A methionine, paired with another on a helix lined with acidic residues, marks this site on a UspA domain-containing protein from Chloroflexota. Nearby lies a strand carrying a lysine and a histidine. The binder is a nanobody, and both chains are numbered sequentially, without an antibody scheme. All structures here are predictions, and every effect on binding is inferred from them rather than measured.

Target: MSERILIPLDGSRSSEAAIYQVMNLLCDIKPTETTEIVLLEVIKPLVKHIPVEGGVVDISGEEDELEMMKDNACQYLKETTGKLKLMGVGVSCEVIVSQNGESTADTIIRAEKELNGNLVVMSLPEKHGLKHWTAHHMAETVLDKGSVPVIMVSAHN

Starting nanobody: QVQLVESGGGLVQAGGSLRLSCAASGSITRIFRMGWYRQAPGKQRELVAAIDSGGKTKYADSVKGRFTISRDNAKNTVYLQMNSLKPGDTAVYYCNLIASVDGDPEDYWGQGTQVTVSS

Here is the predicted structure of the unmutated complex.
Amino acid sequence: MSERILIPLDGSRSSEAAIYQVMNLLCDIKPTETTEIVLLEVIKPLVKHIPVEGGVVDISGEEDELEMMKDNACQYLKETTGKLKLMGVGVSCEVIVSQNGESTADTIIRAEKELNGNLVVMSLPEKHGLKHWTAHHMAETVLDKGSVPVIMVSAHN
Amino acid sequence: QVQLVESGGGLVQAGGSLRLSCAASGSITRIFRMGWYRQAPGKQRELVAAIDSGGKTKYADSVKGRFTISRDNAKNTVYLQMNSLKPGDTAVYYCNLIASVDGDPEDYWGQGTQVTVSS
Repeated sequence: MSERILIPLDGSRSSEAAIYQVMNLLCDIKPTETTEIVLLEVIKPLVKHIPVEGGVVDISGEEDELEMMKDNACQYLKETTGKLKLMGVGVSCEVIVSQNGESTADTIIRAEKELNGNLVVMSLPEKHGLKHWTAHHMAETVLDKGSVPVIMVSAHN
Repeated sequence: QVQLVESGGGLVQAGGSLRLSCAASGSITRIFRMGWYRQAPGKQRELVAAIDSGGKTKYADSVKGRFTISRDNAKNTVYLQMNSLKPGDTAVYYCNLIASVDGDPEDYWGQGTQVTVSS
């Protein structure tokens, strides 16, 4: 049976904890040639906050800024694949741009279908604080509204 | 919370040089681009130079060949070497950072540093 495992990353060490969990799973069950890992990053288009006299004006970021952010994500994901290449599985990178009105969770849920994902592995940062709360809410949304199982791991780097 | 600290501005004669620096600090997850904008009195803020995380640079046409942007990733610091300065370069120079702290990428601005080029 083919497996496509989605690992959402955001460049933080806490998000990368999911990579180590997947590596542990693959060591136990010896991946097949049809097992594929997809490292993915969600990019939301930039809203620029331009200071003006009397306040701030919010404008959409320019197309070259979006392309720069996509290139940054692509470079990050490619550098990160080195951790998985020795496992003998296919590893691919996907940069997914959020559509208007989509949260990060909504975008991951859309990616489950577009990438034919079978499993999502996500990490939560260490136990307390705003980052943990935000990541927990995102993971709950992906689990509740998505279409595939979610494994949530604790970050402990 | 992000802090941007600019330094290196001042008064210089036409033809002279200045080096601006901007250090970013705080709980920054990821930096996408750092750069410099400037604003002269009565004018809109304009991009001067930017460098992205991959090292790709962008310059305004008016400063190409005279200004050089560089970065020190270990210190989250960006530098602007400004050579052959002209009176028209007189402006407040603002550091700009596109980064993620605890969510989606946003832009952040420094307080600005004055550069004055006398004829």

At the outset, CDR1 and CDR2 lie along the target helix bearing D64, E65, M68, M69 and N72, while CDR3 reaches target K44, L46, K48 and H49. Each design is made from the best so far, the parent.

The R30→T + D107→V substitutions sharply reduce predicted affinity. In CDR1, R30 forms a salt bridge with target E41, hydrogen bonds to N72 and the D10 backbone, and rests against Y76. In CDR3, D107 bonds to the backbone of target H49. Threonine lacks arginine's reach and charge, and valine's side chain cannot hydrogen bond. The model no longer places the nanobody reliably, and either change could be responsible.

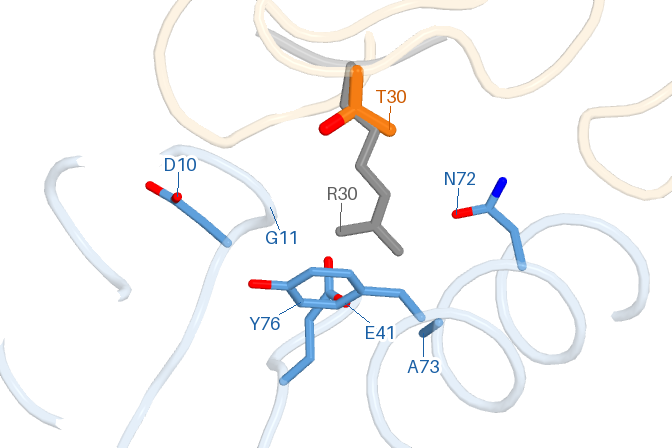
R30→T laid onto the parent's pose near target D10, E41, N72 and Y76, with the old side chain gray, the new one orange and target residues blue. Dashes in these pictures mark polar contacts in a single prediction; the description keeps to bonds found in a majority of the models.

Predicted binding for T29→L + I98→L + D104→Y + P105→F seems far weaker than for the parent. No trustworthy complex emerges. Binder D104 gives up the charge that pairs with target K44, while I98 and P105, which touch target L46 and M69, change shape. T29, against target S12, grows too. Lost charge and crowding are both plausible causes.

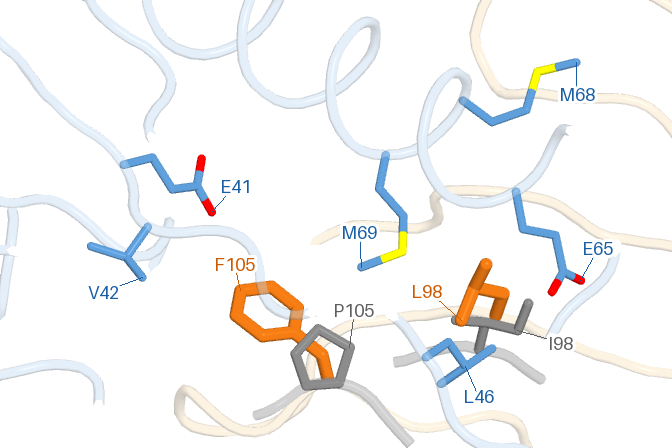
I98→L and P105→F near target L46, E65, M68 and M69.

R30→W + K58→H is flagged for a large predicted loss of affinity. The docking is again uncertain. Tryptophan cannot replace the salt bridge to target E41, and a shorter, mostly neutral histidine in CDR2 is a poor stand-in for the lysine that pairs with target D64.

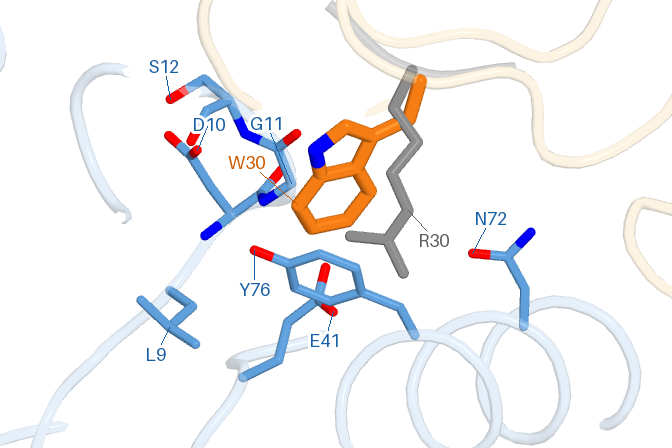
R30→W laid onto the parent's pose near target D10, E41, N72 and Y76.

D107→G alone greatly reduces modelled affinity. Glycine leaves no side chain to lie against target K48 or bond to H49, and it may loosen CDR3. With no dependable pose, I can't separate those effects, but the position clearly matters.

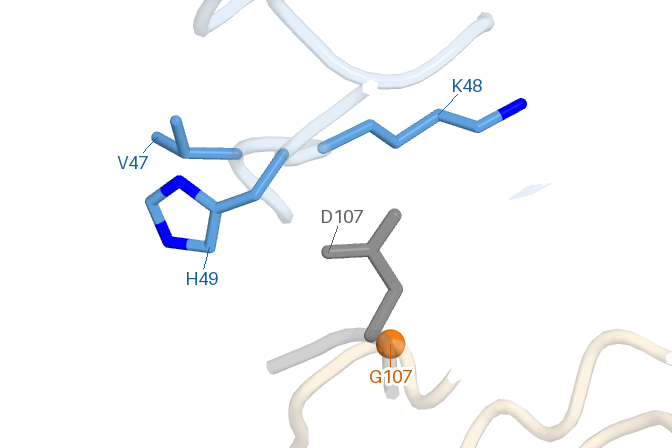
D107→G beside target V47, K48 and H49.

Computed binding for D107→Y seems stronger than for the parent. The ring stays against target K48 and extends to L46, while the hydroxyl bonds to E65. Binder F32 also reaches target I43. The broader contact apparently outweighs the loss of the bonds that binder D107 and W109 make to the H49 backbone. This design becomes the parent.

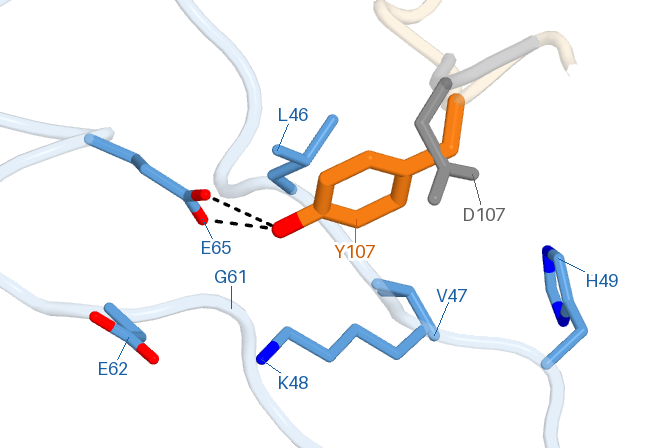
D107→Y among target L46, K48, H49 and E65.

F32→L + K58→N + V101→W + Y107→D comes up as a likely loss of affinity. Aspartate recovers the bonding to target H49 but surrenders L46 and E65. Leucine in CDR1 no longer reaches target I43, asparagine trades the D64 salt bridge for a hydrogen bond, and tryptophan in CDR3 only grazes target K131, as valine does. Several small concessions probably add up.

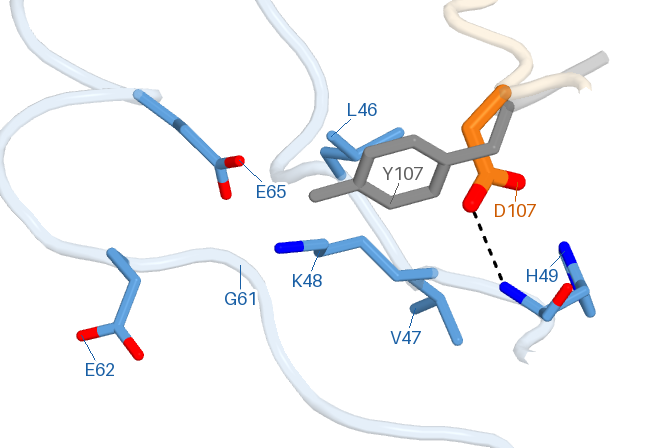
Y107→D near target L46, K48, H49 and E65.

The D52→T + S53→D + D102→N + Y107→F substitutions lower predicted affinity. Phenylalanine keeps target L46 and K48 and adds I50, but has no hydroxyl for E65. In CDR2, D53 loses serine's hydrogen bond to target N72. Binder T52 still touches target M68, and N102 settles against K131. I suspect the missing hydrogen bonds, though neither is tested alone.

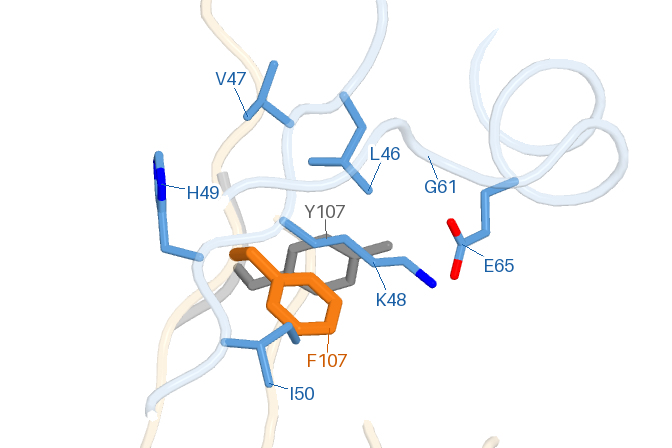
Y107→F beside target L46, K48, I50 and E65.

Modelled binding for S27→N + F32→I seems much weaker than for the parent. Binder position 27 loses only a glancing contact with target K131. The branched isoleucine keeps target M68 and N72 but misses I43 and M69, and binder D104 lets go of K44. The ring at 32 probably helps seat the nanobody on the helix.

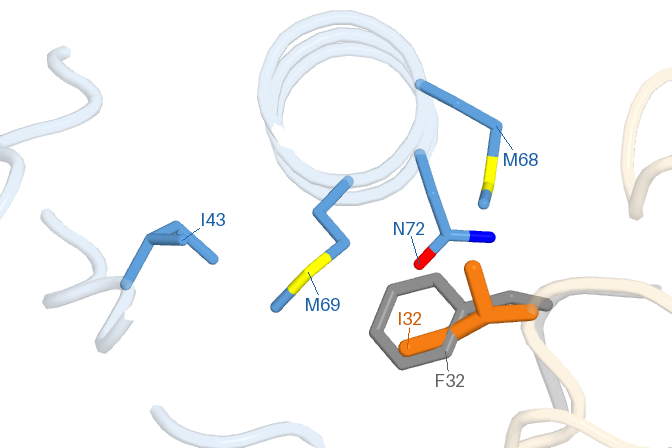
F32→I near target I43, M68, M69 and N72.

R30→M + F32→W raises a flag for a steep drop in predicted affinity. No convincing pose survives. Methionine is long but has no charge for target E41, and tryptophan may be too large for phenylalanine's place against M68, M69 and N72.

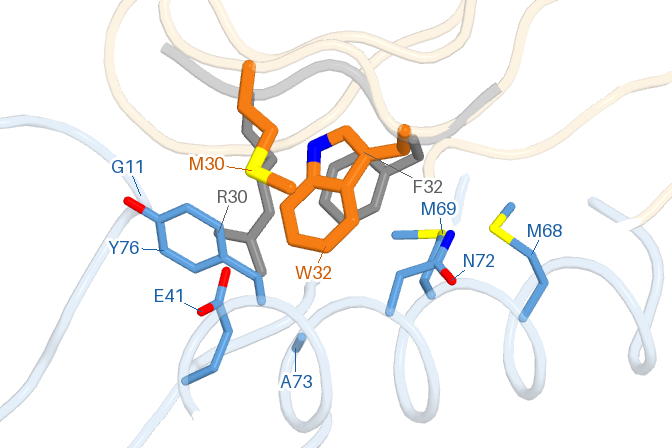
R30→M and F32→W near target E41, M68, M69, N72 and Y76.

The V101→I + P105→L substitutions cut predicted affinity severely. The complex cannot be modelled with confidence. Binder V101 only brushes target K131, whereas P105 nestles against K44, L46 and M69. Proline also restrains the backbone, so replacing it could disturb both the packing and the shape of CDR3.

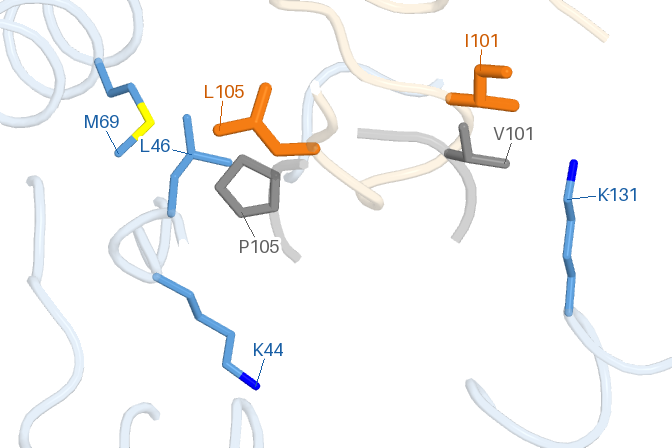
V101→I and P105→L near target K44, L46, M69 and K131.

Predicted binding for T57→S + D104→E seems stronger than for the parent. Position 57 in CDR2 stays off the target, and glutamate keeps aspartate's packing and salt bridge with target K44. The contacts don't explain the gain. Both substitutions are carried forward.

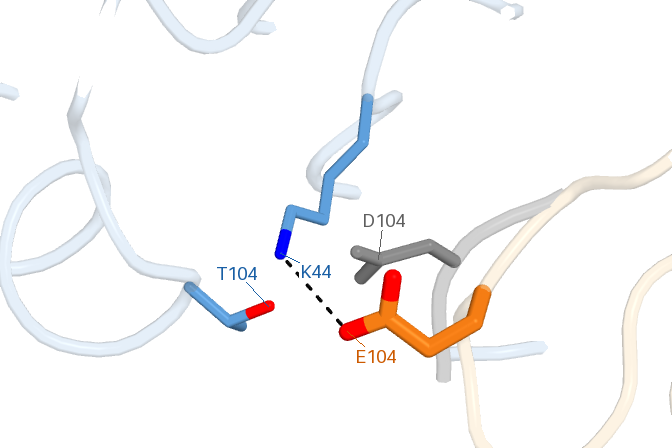
Binder D104→E beside target K44 and T104.

K56→R registers as probably making no difference to affinity. Neither basic side chain holds a lasting target contact from this spot in CDR2. A hydrogen bond appears between the binder's F32 backbone and target N72, without evident benefit, and the parent is kept.

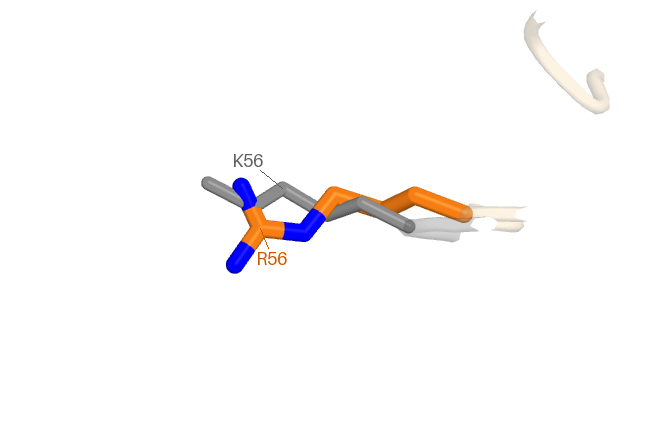
K56→R, with no target residue close enough to be drawn.

The T29→S + I31→L + D102→S + Y107→W substitutions strongly reduce computed affinity. Tryptophan covers target L46 and K48 but does not bond to E65. The serines give up contact with target D10 and the salt bridge that binder D102 now makes with K131, while P105 slips off K44 and L46. New contacts, from binder L31 to target N72 and from W109 to the strand, apparently cannot compensate.

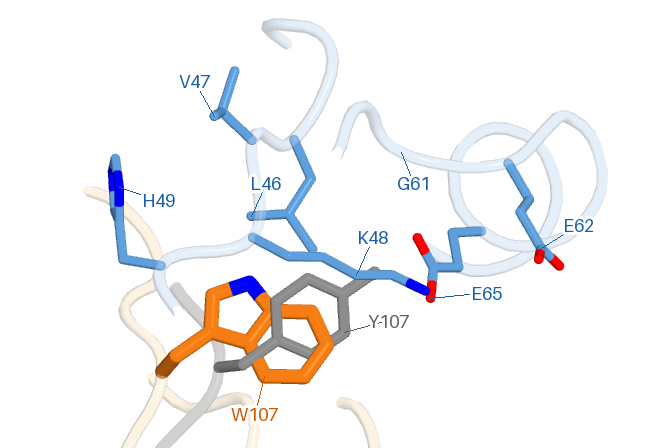
Y107→W near target L46, K48, H49 and E65.

Modelled binding for R33→F + D52→G seems weaker than for the parent. Phenylalanine in CDR1 lies against target E65 and M68 but forfeits arginine's salt bridge to E65, and glycine hardly reaches M68. The nanobody shifts, so framework Y37 bonds to target K48 and E65 while P105 leaves K44 and L46. The new packing seems too limited to repay those losses.

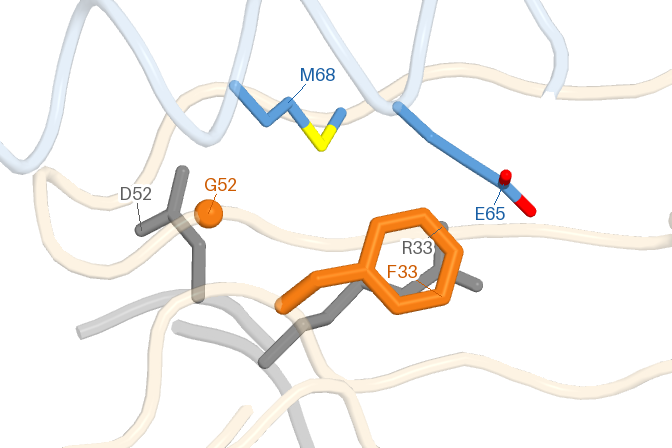
R33→F and D52→G beside target E65 and M68.

R33→F + D52→G + S53→T + Y107→D is flagged as a predicted gain in affinity. The pose shifts here too, but F33 now reaches target L46 and M69 as well as E65 and M68. T53 keeps the hydrogen bond to target N72, D107 bonds to both the backbone and side chain of H49, and Y37 engages K48.

The same changes at 33 and 52 fare worse alone, so T53, D107 or both make the difference. My reading is that removing tyrosine frees target L46 for F33, while aspartate secures the strand. That would also explain why tyrosine helps when position 33 is arginine. This design becomes the parent.

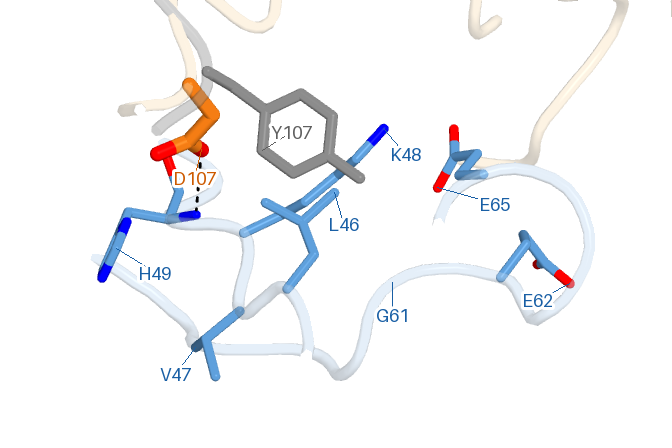
Y107→D among target L46, K48, H49 and E65.

The F32→H + K58→F substitutions reduce predicted affinity drastically. The more polar histidine leaves target N72 and scarcely meets M69, and F58 abandons D64 and M68 for target V57. Binder R30 and I31 lose their bonds to N72, and E104 its salt bridge to K44, suggesting that the whole interface loosens.

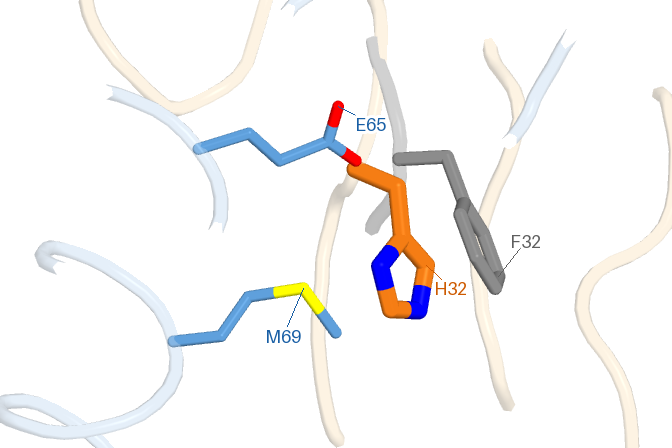
F32→H near target E65 and M69, with the old binder laid onto the new pose.

Predicted binding for E104→D seems level with the parent. Either acid forms the salt bridge to target K44, so in this setting charge appears to matter more than length. The parent keeps its glutamate.

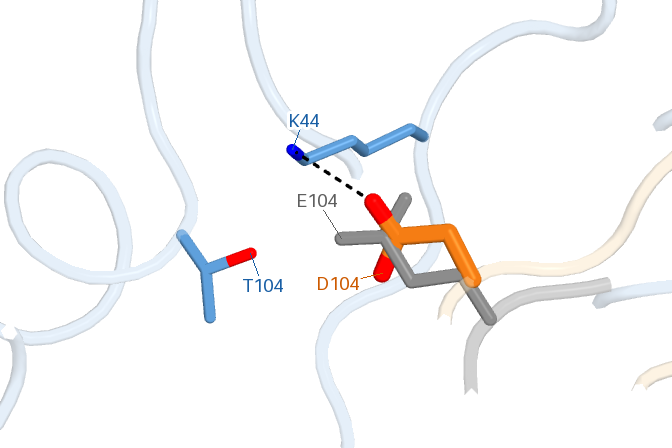
Binder E104→D beside target K44 and T104.

The best design overall carries R33→F + D52→G + S53→T + T57→S + D104→E, with the original aspartate restored at 107. Its interface is modelled with confidence, and it is predicted to bind far better than the starting nanobody.

Final nanobody: QVQLVESGGGLVQAGGSLRLSCAASGSITRIFFMGWYRQAPGKQRELVAAIGTGGKSKYADSVKGRFTISRDNAKNTVYLQMNSLKPGDTAVYYCNLIASVDGEPEDYWGQGTQVTVSS

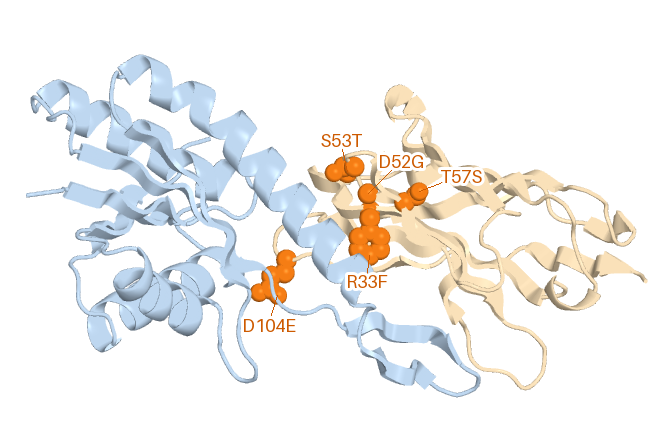
The final complex, with the target pale blue, the binder pale orange and side chains that differ from the start as orange spheres.

The predictions favor a hydrophobic center held in place by polar contacts. Phenylalanines at binder 32 and 33, with I98 and P105, cover the patch formed by target L46, M68 and M69, although F33 pays off only alongside G52, T53 and D107. Around that center, the models favor arginine at 30 for target E41 and N72, a small hydroxyl side chain at 53 for N72, lysine at 58 near D64, either acid at 104 for K44, and aspartate at 102 for K131.

Along the target strand, position 107 does best with a side chain that both packs and hydrogen bonds: tyrosine reaching E65 when binder 33 is arginine, or aspartate holding H49 in the best design, where framework Y37 and W109 also grip the strand. Glycine at 107 is the clearest thing to avoid. Every design replacing R30, F32, K58 or P105 is also predicted to bind worse, though always with other substitutions present, so the case for keeping each is less direct.